# Side-chain changes in a nanobody designed against a bacterial plasmid stabilization system protein

The target, a bacterial plasmid stabilization system protein: MVLMVSYTLLIKKQAKKALQSVPQPDKTRITEKIVLLGKNPDDTSLDIKKLKGEPYFRLRVGSWRIIFDRDDQVKIVSIEKIKPRGGAYK

The starting nanobody (the binder), numbered sequentially along its chain: EVQLVESGGGLVQPGGSLRLSCTTSTSIAFFLVMGWYRQAPGKQRELVASITLLGETNYADSMKGRFTISRDNARNTVFLEMNNLTTEDTAVYYCNAQSLFPGVDKDEYWGQGTQVTVSS

The predicted pose of the binder on its target:
Amino acid sequence: MVLMVSYTLLIKKQAKKALQSVPQPDKTRITEKIVLLGKNPDDTSLDIKKLKGEPYFRLRVGSWRIIFDRDDQVKIVSIEKIKPRGGAYK
Amino acid sequence: EVQLVESGGGLVQPGGSLRLSCTTSTSIAFFLVMGWYRQAPGKQRELVASITLLGETNYADSMKGRFTISRDNARNTVFLEMNNLTTEDTAVYYCNAQSLFPGVDKDEYWGQGTQVTVSS
């Protein structure tokens, strides 16, 4: 069975750099959740919140936050930013 | 640039085993699907085995449970364990990777191939 995603996954340049710098095993955990997000951004197993006052969403993976946008008309999920929890990494 | 480097090929007797490795120059967490294809002289390139980022595996029917694909995300490596090899398995084996993020990355990457020869 071929793995299928319903949404096209895009990533901003800075988010890709941040993801590349995430240590294992967290890098793998994040990318696994991103695949699930692309399959169904309404998947209830994903820890997602809509950000107040902004058109973005936050996916939490352990101590990491993935900020993303979704366009349901064209079926695109764009990974905007990847951040550790809080201000511990300034 | 992303590079896929195969290793582990060589000459083996029928009934023998080989373990192929494919190491990537970037994290394999950026590839939705990785796999192995092979091409024997005079034949078309064919899928041998593939594995998704989520660990889902797919094998060509002709491998008959003799081959096992696995991935090691920490080592950026995909393995193909080949057991009970026959002369029919003689081919060049190619590593393949399909990107998680099309449009930012090239969609697909191929290794240069590693020769596997099964001969008495």
């Amino acid at each position: 069975m071929v793995l299928m995603v319903s949404y096209t996954l895009l990533i901003k340049k800075q988010a890709k750099k941040a993801l590349q710098s995430v240590p294992q095993p967290d890098k793998t955990r994040i990318t696994e959740k991103i695949v699930l997000l692309g399959k169904n951004p309404d998947d209830t197993s994903l820890d997602i919140k809509k950000l107040k006052g902004e058109p973005y969403f936050r996916l939490r993976v352990g101590s990491w936050r993935i900020i993303f946008d979704r366009d349901d008309q064209v079926k695109i999920v764009s990974i905007e930013k990847i951040k550790p929890r809080g201000g511990a990494y300034k | 640039e992303v590079q896929l480097v195969e290793s582990g090929g060589g000459l083996v007797q029928p009934g023998g085993s080989l373990r192929l490795s494919c190491t990537t120059s970037t994290s394999i967490a950026f590839f939705l699907v990785m796999g192995w294809y092979r091409q024997a002289p005079g034949k078309q390139r064919e899928l041998v085995a593939s594995i998704t980022l989520l660990g889902e595996t797919n094998y060509a029917d002709s491998m008959k449970g003799r081959f096992t694909i696995s991935r090691d995300n920490a080592r950026n490596t995909v393995f193909l364990e080949m057991n009970n090899l026959t002369t029919e398995d003689t081919a060049v084996y190619y590593c393949n990777a399909q990107s998680l993020f099309p449009g930012v990355d090239k969609d697909e990457y191929w290794g240069q191939g590693t020769q596997v020869t099964v001969s008495s």

All structures and binding outcomes here were computed, and none was measured.

1. The binder change Leu100→Phe, in CDR3, was predicted to be strongly affinity-reducing. Leu100 had rested against the target's Leu9 and Thr31, but with phenylalanine the complex could not be modelled reliably. The rigid aromatic ring may have been a poor fit for this space. The starting design remained the parent sequence.

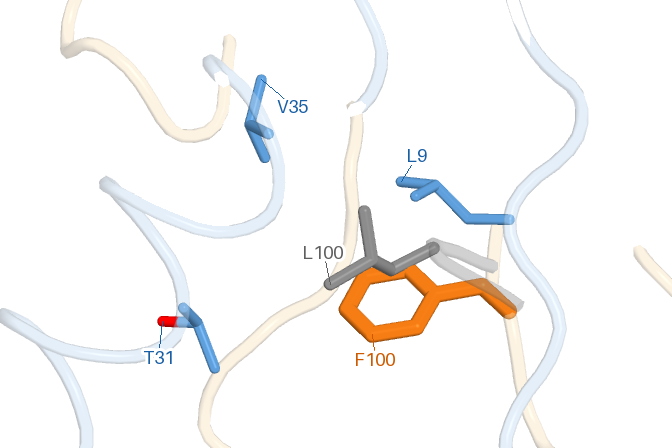
Leu100→Phe, overlaid on the parent's pose near target Leu9, Thr31 and Val35, with the old side chain gray, the new one orange and target residues blue. Dashes in these pictures mark polar contacts in a single prediction; some don't hold up in repeat predictions, and the text doesn't count them.

2. Pro102→Arg, in CDR3, merited a look because it improved predicted binding. Proline had grazed the target's Thr8, Leu9 and Leu10, and arginine only brushed Leu10. Elsewhere contacts shifted both ways: binder Phe30 gained target Lys27 and Thr31, while binder Phe101 lost Leu9 and Leu10. The arginine side chain explained little, so the benefit may have come from freeing the backbone of proline's ring. This candidate became the parent sequence.

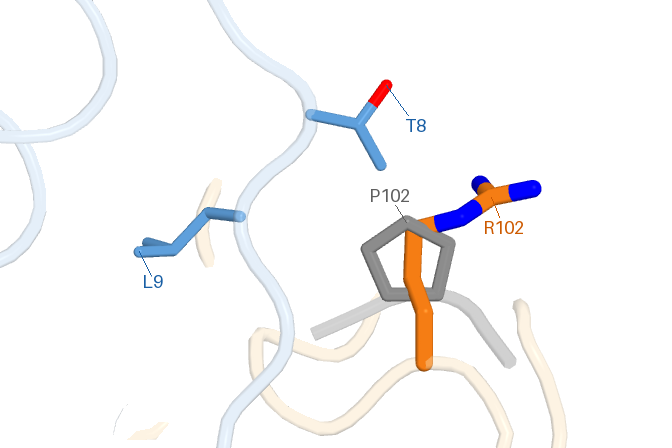
Pro102→Arg beside target Thr8 and Leu9.

3. Under Ser99→Pro, in CDR3, predicted binding was better. Neither residue made lasting contact with the target, but the neighboring Leu100 now lay against target Leu9 and Val35, and some CDR1 and CDR2 contacts shifted. Proline restricts backbone rotation and may have held the loop in a useful shape. The change was carried forward alongside Arg102.

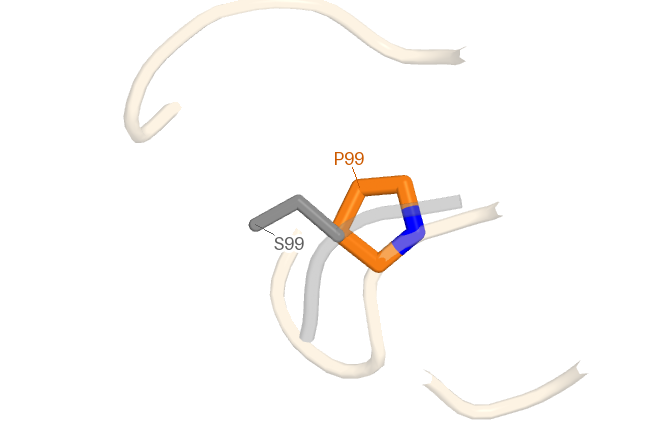
Ser99→Pro, with no target residue near enough to be drawn.

4. Leu53→Ile, in CDR2, was computed to be affinity-reducing. Leucine had met Thr31, Glu32 and Val35 on a target helix, whereas isoleucine kept Thr31 and Val35 but lost Glu32. The two are isomers, so shape was the likely cause: isoleucine branches closer to the backbone. Leu53 was retained.

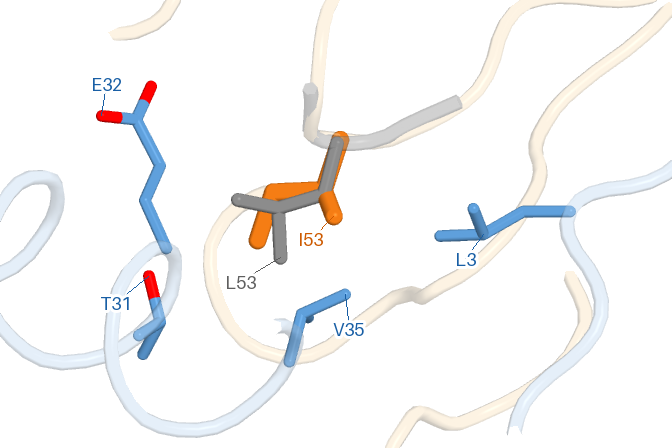
Leu53→Ile with target Leu3, Thr31, Glu32 and Val35.

5. Phe101→Leu, in CDR3, deserved attention because it severely impaired predicted binding. In the parent sequence, the ring occupied a hydrophobic patch formed by target Leu9, Leu10, Ile11, Leu19, Ile34 and Ile79. Leucine reached only Leu9 and Ile11, probably leaving the patch underfilled. A new backbone hydrogen bond from binder Arg102 to target Ile11 did not compensate, and Phe101 stayed.

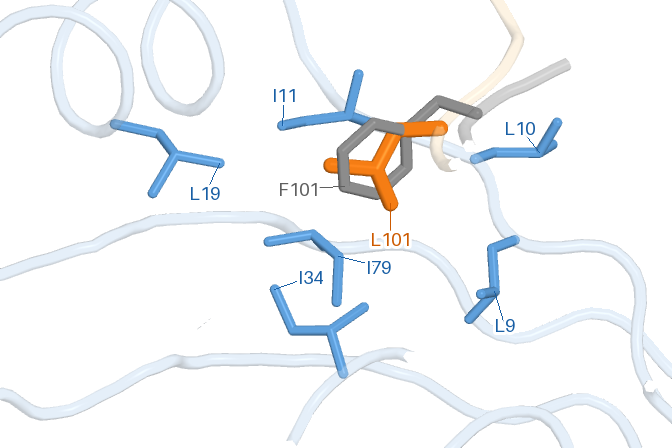
Phe101→Leu among target Leu9, Leu10, Ile11, Leu19, Ile34 and Ile79.

6. With Leu32→Lys in CDR1 and Leu100→Trp in CDR3, predicted binding was much worse, and no dependable complex emerged. Binder Leu32 had touched target Leu3 and Val35, and Leu100 had touched Leu9, Thr31 and Val35. Either a charge on that nonpolar surface or the bulk of tryptophan could have been responsible. Both changes were discarded.

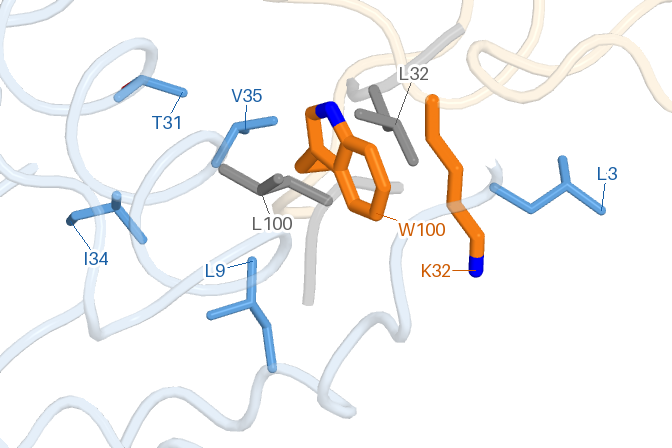
Leu32→Lys and Leu100→Trp near target Leu3, Leu9, Thr31, Ile34 and Val35.

7. The CDR3 pair Gln98→Met and Phe101→Trp was predicted to be strongly affinity-reducing. Methionine reached target Val2, where glutamine had made no regular contact. Tryptophan kept target Ile11, Leu19, Ile34 and Ile79 but lost Leu9 and Leu10, suggesting that the larger ring sat differently in the patch. The effects could not be separated, and neither change was kept.

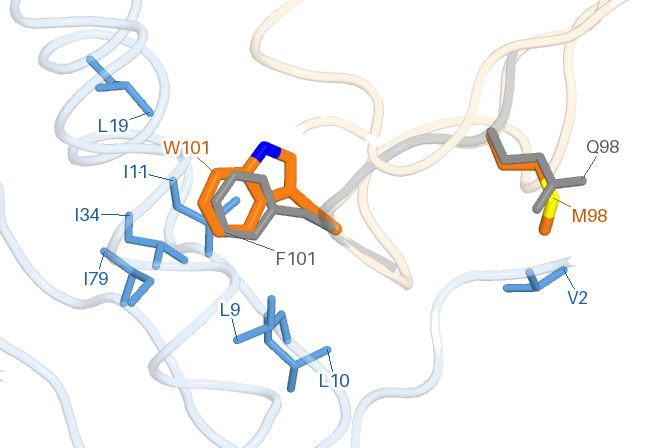
Gln98→Met and Phe101→Trp with target Val2, Leu9, Leu10, Ile11, Leu19, Ile34 and Ile79.

8. Arg102→Tyr was worth examining because it scarcely moved predicted binding. In the parent sequence, Arg102 by now touched target Thr8 and formed a hydrogen bond with Leu9, backbone to backbone. Tyrosine preserved both and added contact with Leu10. That such different residues performed alike suggested that the backbone mattered more than the side chain. Arg102 remained.

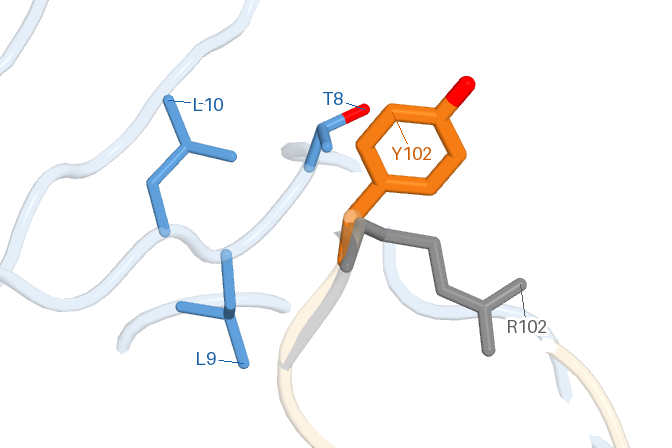
Arg102→Tyr alongside target Thr8, Leu9 and Leu10.

9. Under Arg102→Pro, which restored the starting residue, predicted binding was much worse. The hydrogen bond to target Leu9 and the contact with Thr8 disappeared, and binder Phe101 lost target Leu19. Proline has no backbone NH to donate, which plausibly prevented pairing with the target's strand. The parent sequence was unchanged.

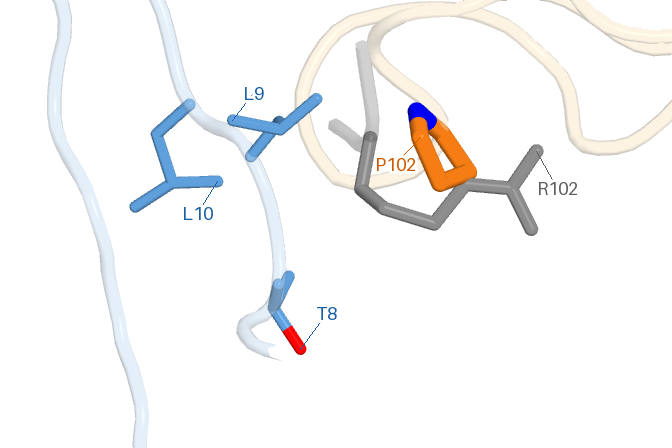
Arg102→Pro alongside target Thr8, Leu9 and Leu10.

10. Leu100→Asn was computed to be strongly affinity-reducing. The contacts with target Leu9, Thr31 and Val35 gave way to an uncertain placement of the whole binder. Asparagine resembles leucine in outline, but its amide is costly to bury without hydrogen-bonding partners. Together with the phenylalanine result, this suggested a site sensitive to both polarity and shape, and Leu100 stayed.

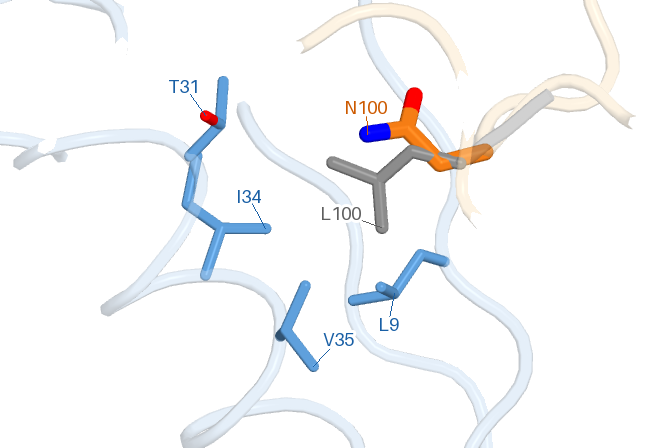
Leu100→Asn, overlaid on the parent's pose near target Leu9, Thr31, Ile34 and Val35.

11. Ser27→Tyr in CDR1 with Leu53→Thr in CDR2 merited a look because the pair greatly impaired predicted binding. Serine had only skimmed target Gln24 and Lys27; tyrosine lay against both and formed hydrogen bonds to Gln24 and Thr28. Threonine, however, kept only target Val35, and binder Ala29 and Leu100 both lost contact with target Thr31. Weaker coverage of the helix may have outweighed the new bonds, although either change could have contributed. Neither was kept.

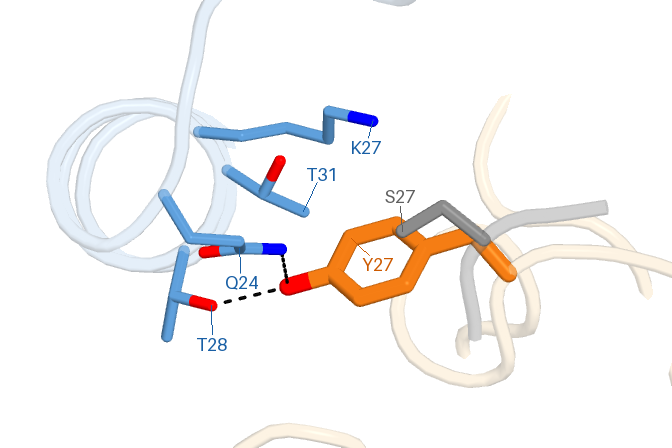
Ser27→Tyr with target Gln24, Lys27, Thr28 and Thr31.

12. With Ala29→Gln in CDR1 and Phe101→Ser, predicted binding was much worse, and the binder found no reliable position. Ala29 had sat against target Lys27 and Thr31, with a backbone hydrogen bond to the latter. A small, polar serine would leave the hydrophobic patch under Phe101 largely empty, a plausible cause, but the glutamine's effect was unknown. The parent sequence stood.

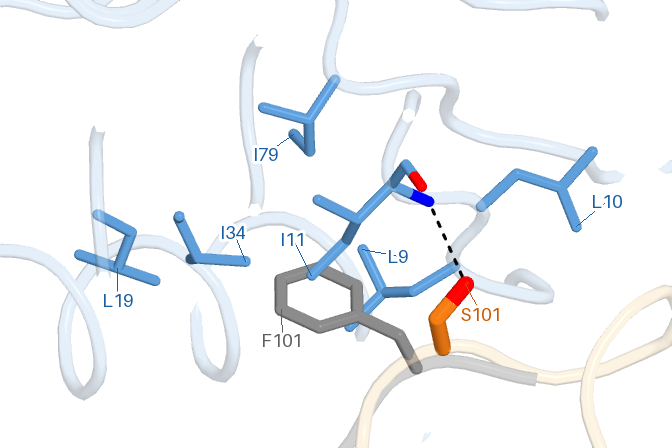
Phe101→Ser among target Leu9, Leu10, Ile11, Leu19, Ile34 and Ile79.

13. The pair Leu53→Phe and Arg102→Val was predicted to be affinity-enhancing. Phenylalanine kept target Thr31, Glu32 and Val35 and extended along the helix to Thr28. Valine, a residue well suited to strands, preserved the Thr8 contact and the backbone bond to Leu9. CDR1 also shifted: Ala29 lost its contacts, while Ile28 gained contact and a backbone hydrogen bond with target Gln20. Neither change could be credited alone, and both entered the parent sequence.

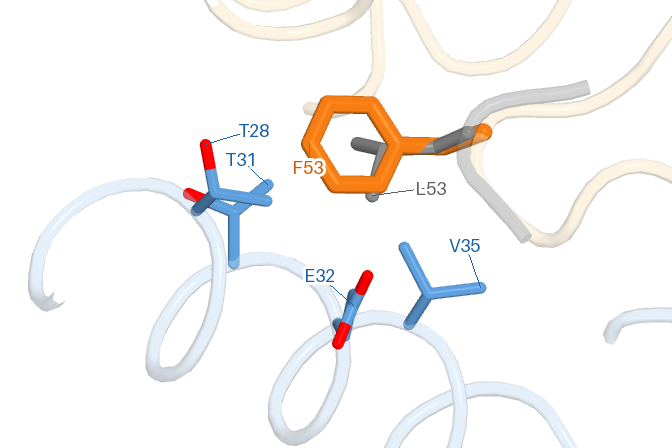
Leu53→Phe against target Thr28, Thr31, Glu32 and Val35.

14. Phe53→Ser deserved attention because it impaired predicted binding. Serine made only glancing contact with target Glu32 and Val35, and binder Ile28 lost its hold on target Gln20. This supported a role for a large hydrophobic group against the helix, without establishing that phenylalanine alone surpassed leucine. Phe53 was retained.

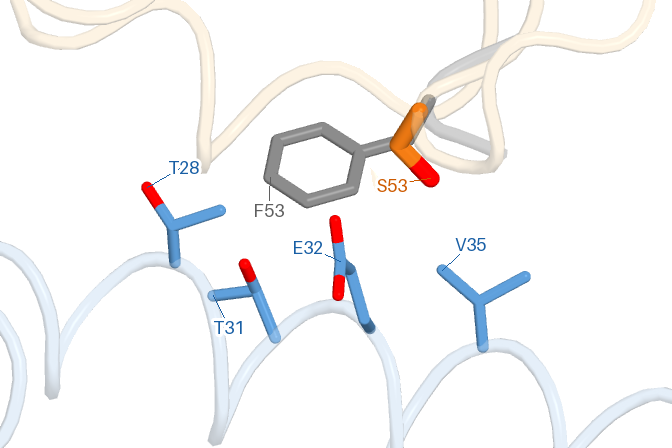
Phe53→Ser against target Thr28, Thr31, Glu32 and Val35.

15. Under Ile28→Leu in CDR1 and Leu100→Ser, predicted binding was much worse, with no trustworthy model of the complex. Ile28 had engaged target Gln20, and Leu100 had engaged Leu9 and Val35. The small, polar serine was the likelier cause, given the earlier results at position 100, but it was not tested alone. Both changes were dropped.

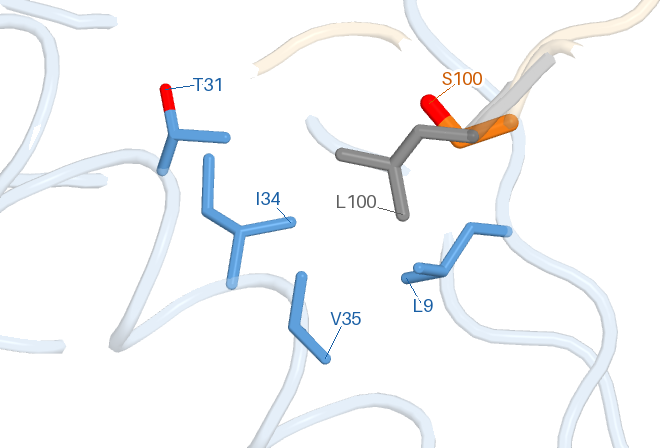
Leu100→Ser, overlaid on the parent's pose near target Leu9, Thr31, Ile34 and Val35.

16. Phe30→Leu in CDR1 with Phe53→Tyr was computed to be strongly affinity-reducing, and the binding arrangement became uncertain. Phe30 had spanned target Leu19, Gln20 and Lys27, a surface that leucine might cover less fully. Tyrosine might also have brought its hydroxyl awkwardly close to the helix at Thr28 to Val35. The cause was unresolved, and both phenylalanines stayed.

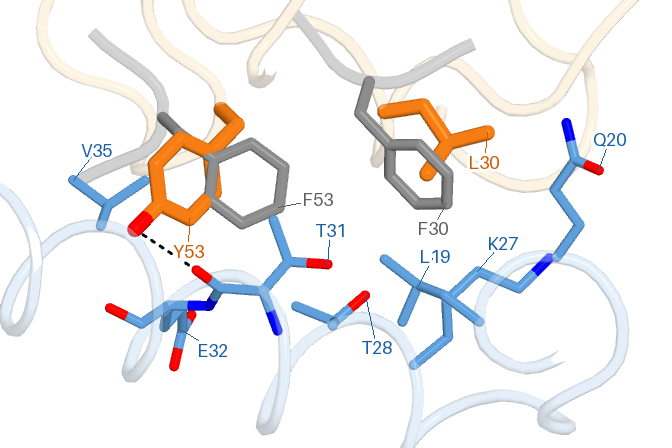
Phe30→Leu and Phe53→Tyr with target Leu19, Gln20, Lys27, Thr28, Thr31, Glu32 and Val35.

17. The pair Phe30→Val and Phe101→Val was worth examining because it severely impaired predicted binding, leaving no credible docked structure. The rings had covered adjoining target surfaces, from Gln20 and Lys27 through Leu19 to Leu9, Ile11 and Ile34. Valine is hydrophobic but was probably too short at one or both sites. The parent sequence was kept.

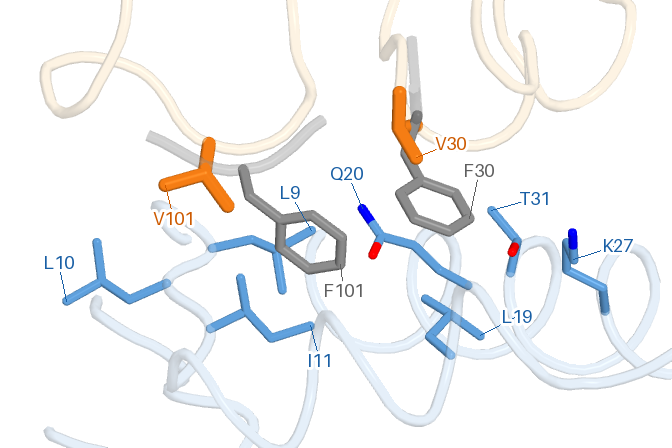
Phe30→Val and Phe101→Val, overlaid on the parent's pose near target Leu9, Leu10, Ile11, Leu19, Gln20, Lys27 and Thr31.

18. Under Thr52→Val, in CDR2, predicted binding was much worse, and the complex could not be placed with confidence. Threonine had only brushed target Val2, so the contacts did not explain the loss. Valine substitutes a methyl for threonine's hydroxyl, which might have supported the loop's own structure. Thr52 remained.

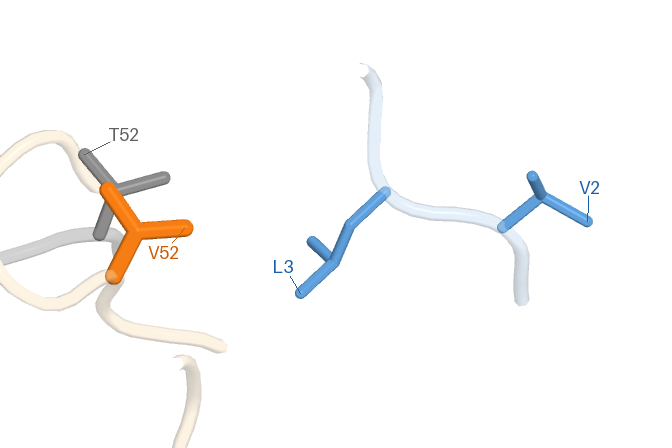
Thr52→Val near target Val2 and Leu3.

19. Ser27→Ile was predicted to be roughly affinity-neutral. Serine had no persistent target contact in this parent sequence, and isoleucine merely grazed target Lys27, while binder Val102 gained target Leu10. A hydrophobic group at the rim probably buried too little surface to matter, and the change was not adopted.

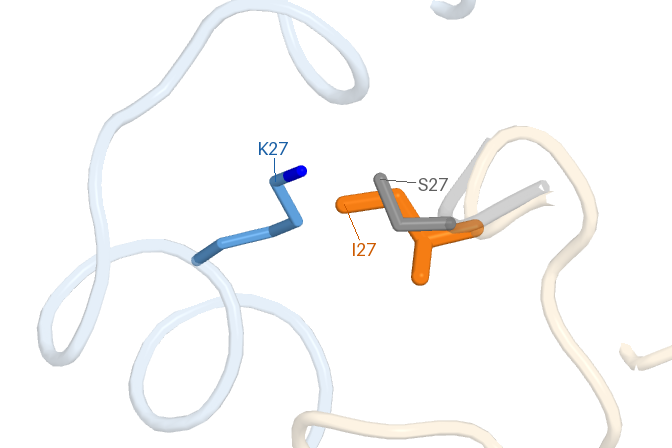
Ser27→Ile beside target Lys27.

The best design was candidate 13, which differed from the start by Leu53→Phe, Ser99→Pro and Pro102→Val. Its interface was modelled with confidence, and its predicted binding was far better than that of the starting nanobody.

Its sequence was: EVQLVESGGGLVQPGGSLRLSCTTSTSIAFFLVMGWYRQAPGKQRELVASITFLGETNYADSMKGRFTISRDNARNTVFLEMNNLTTEDTAVYYCNAQPLFVGVDKDEYWGQGTQVTVSS

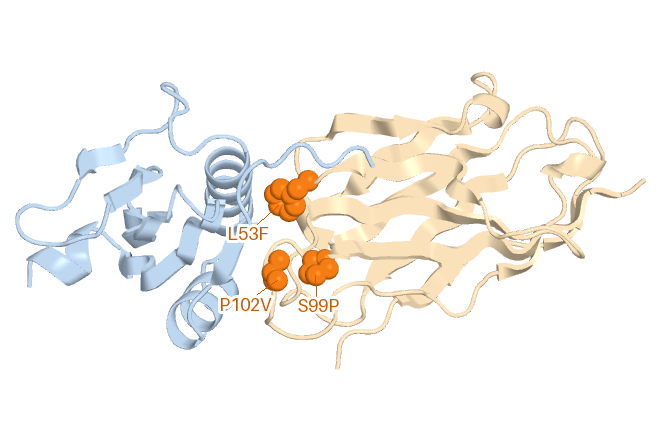
The final complex, with the target pale blue, the binder pale orange and the side chains that differ from the start as orange spheres.

The predictions favored a binder that fitted hydrophobic side chains closely to the target's strand and helices. In CDR3, they favored phenylalanine at position 101, against target Leu9, Ile11, Leu19 and Ile34, and leucine at 100, against Leu9 and Val35. Position 102 accepted varied side chains, apparently provided that its backbone could bond to target Leu9, and proline was preferred to serine at 99. In CDR2, a large hydrophobic residue at 53, phenylalanine in the best design, covered target Thr28, Thr31, Glu32 and Val35. In CDR1, Phe30 covered target Leu19, Gln20 and Lys27, although it was never changed alone. Binder Leu32 and Leu54 flanked target Val35, and binder Glu56 formed a salt bridge with target Lys39, but their individual contributions were untested.

The predictions disfavored polar or aromatic residues at binder position 100, a smaller side chain at 101, proline at 102, isoleucine or serine at 53, and valine in place of Thr52. Tryptophan at 101 fared poorly in the one pair that contained it, and a hydrophobic side chain at position 27 brought no clear predicted gain.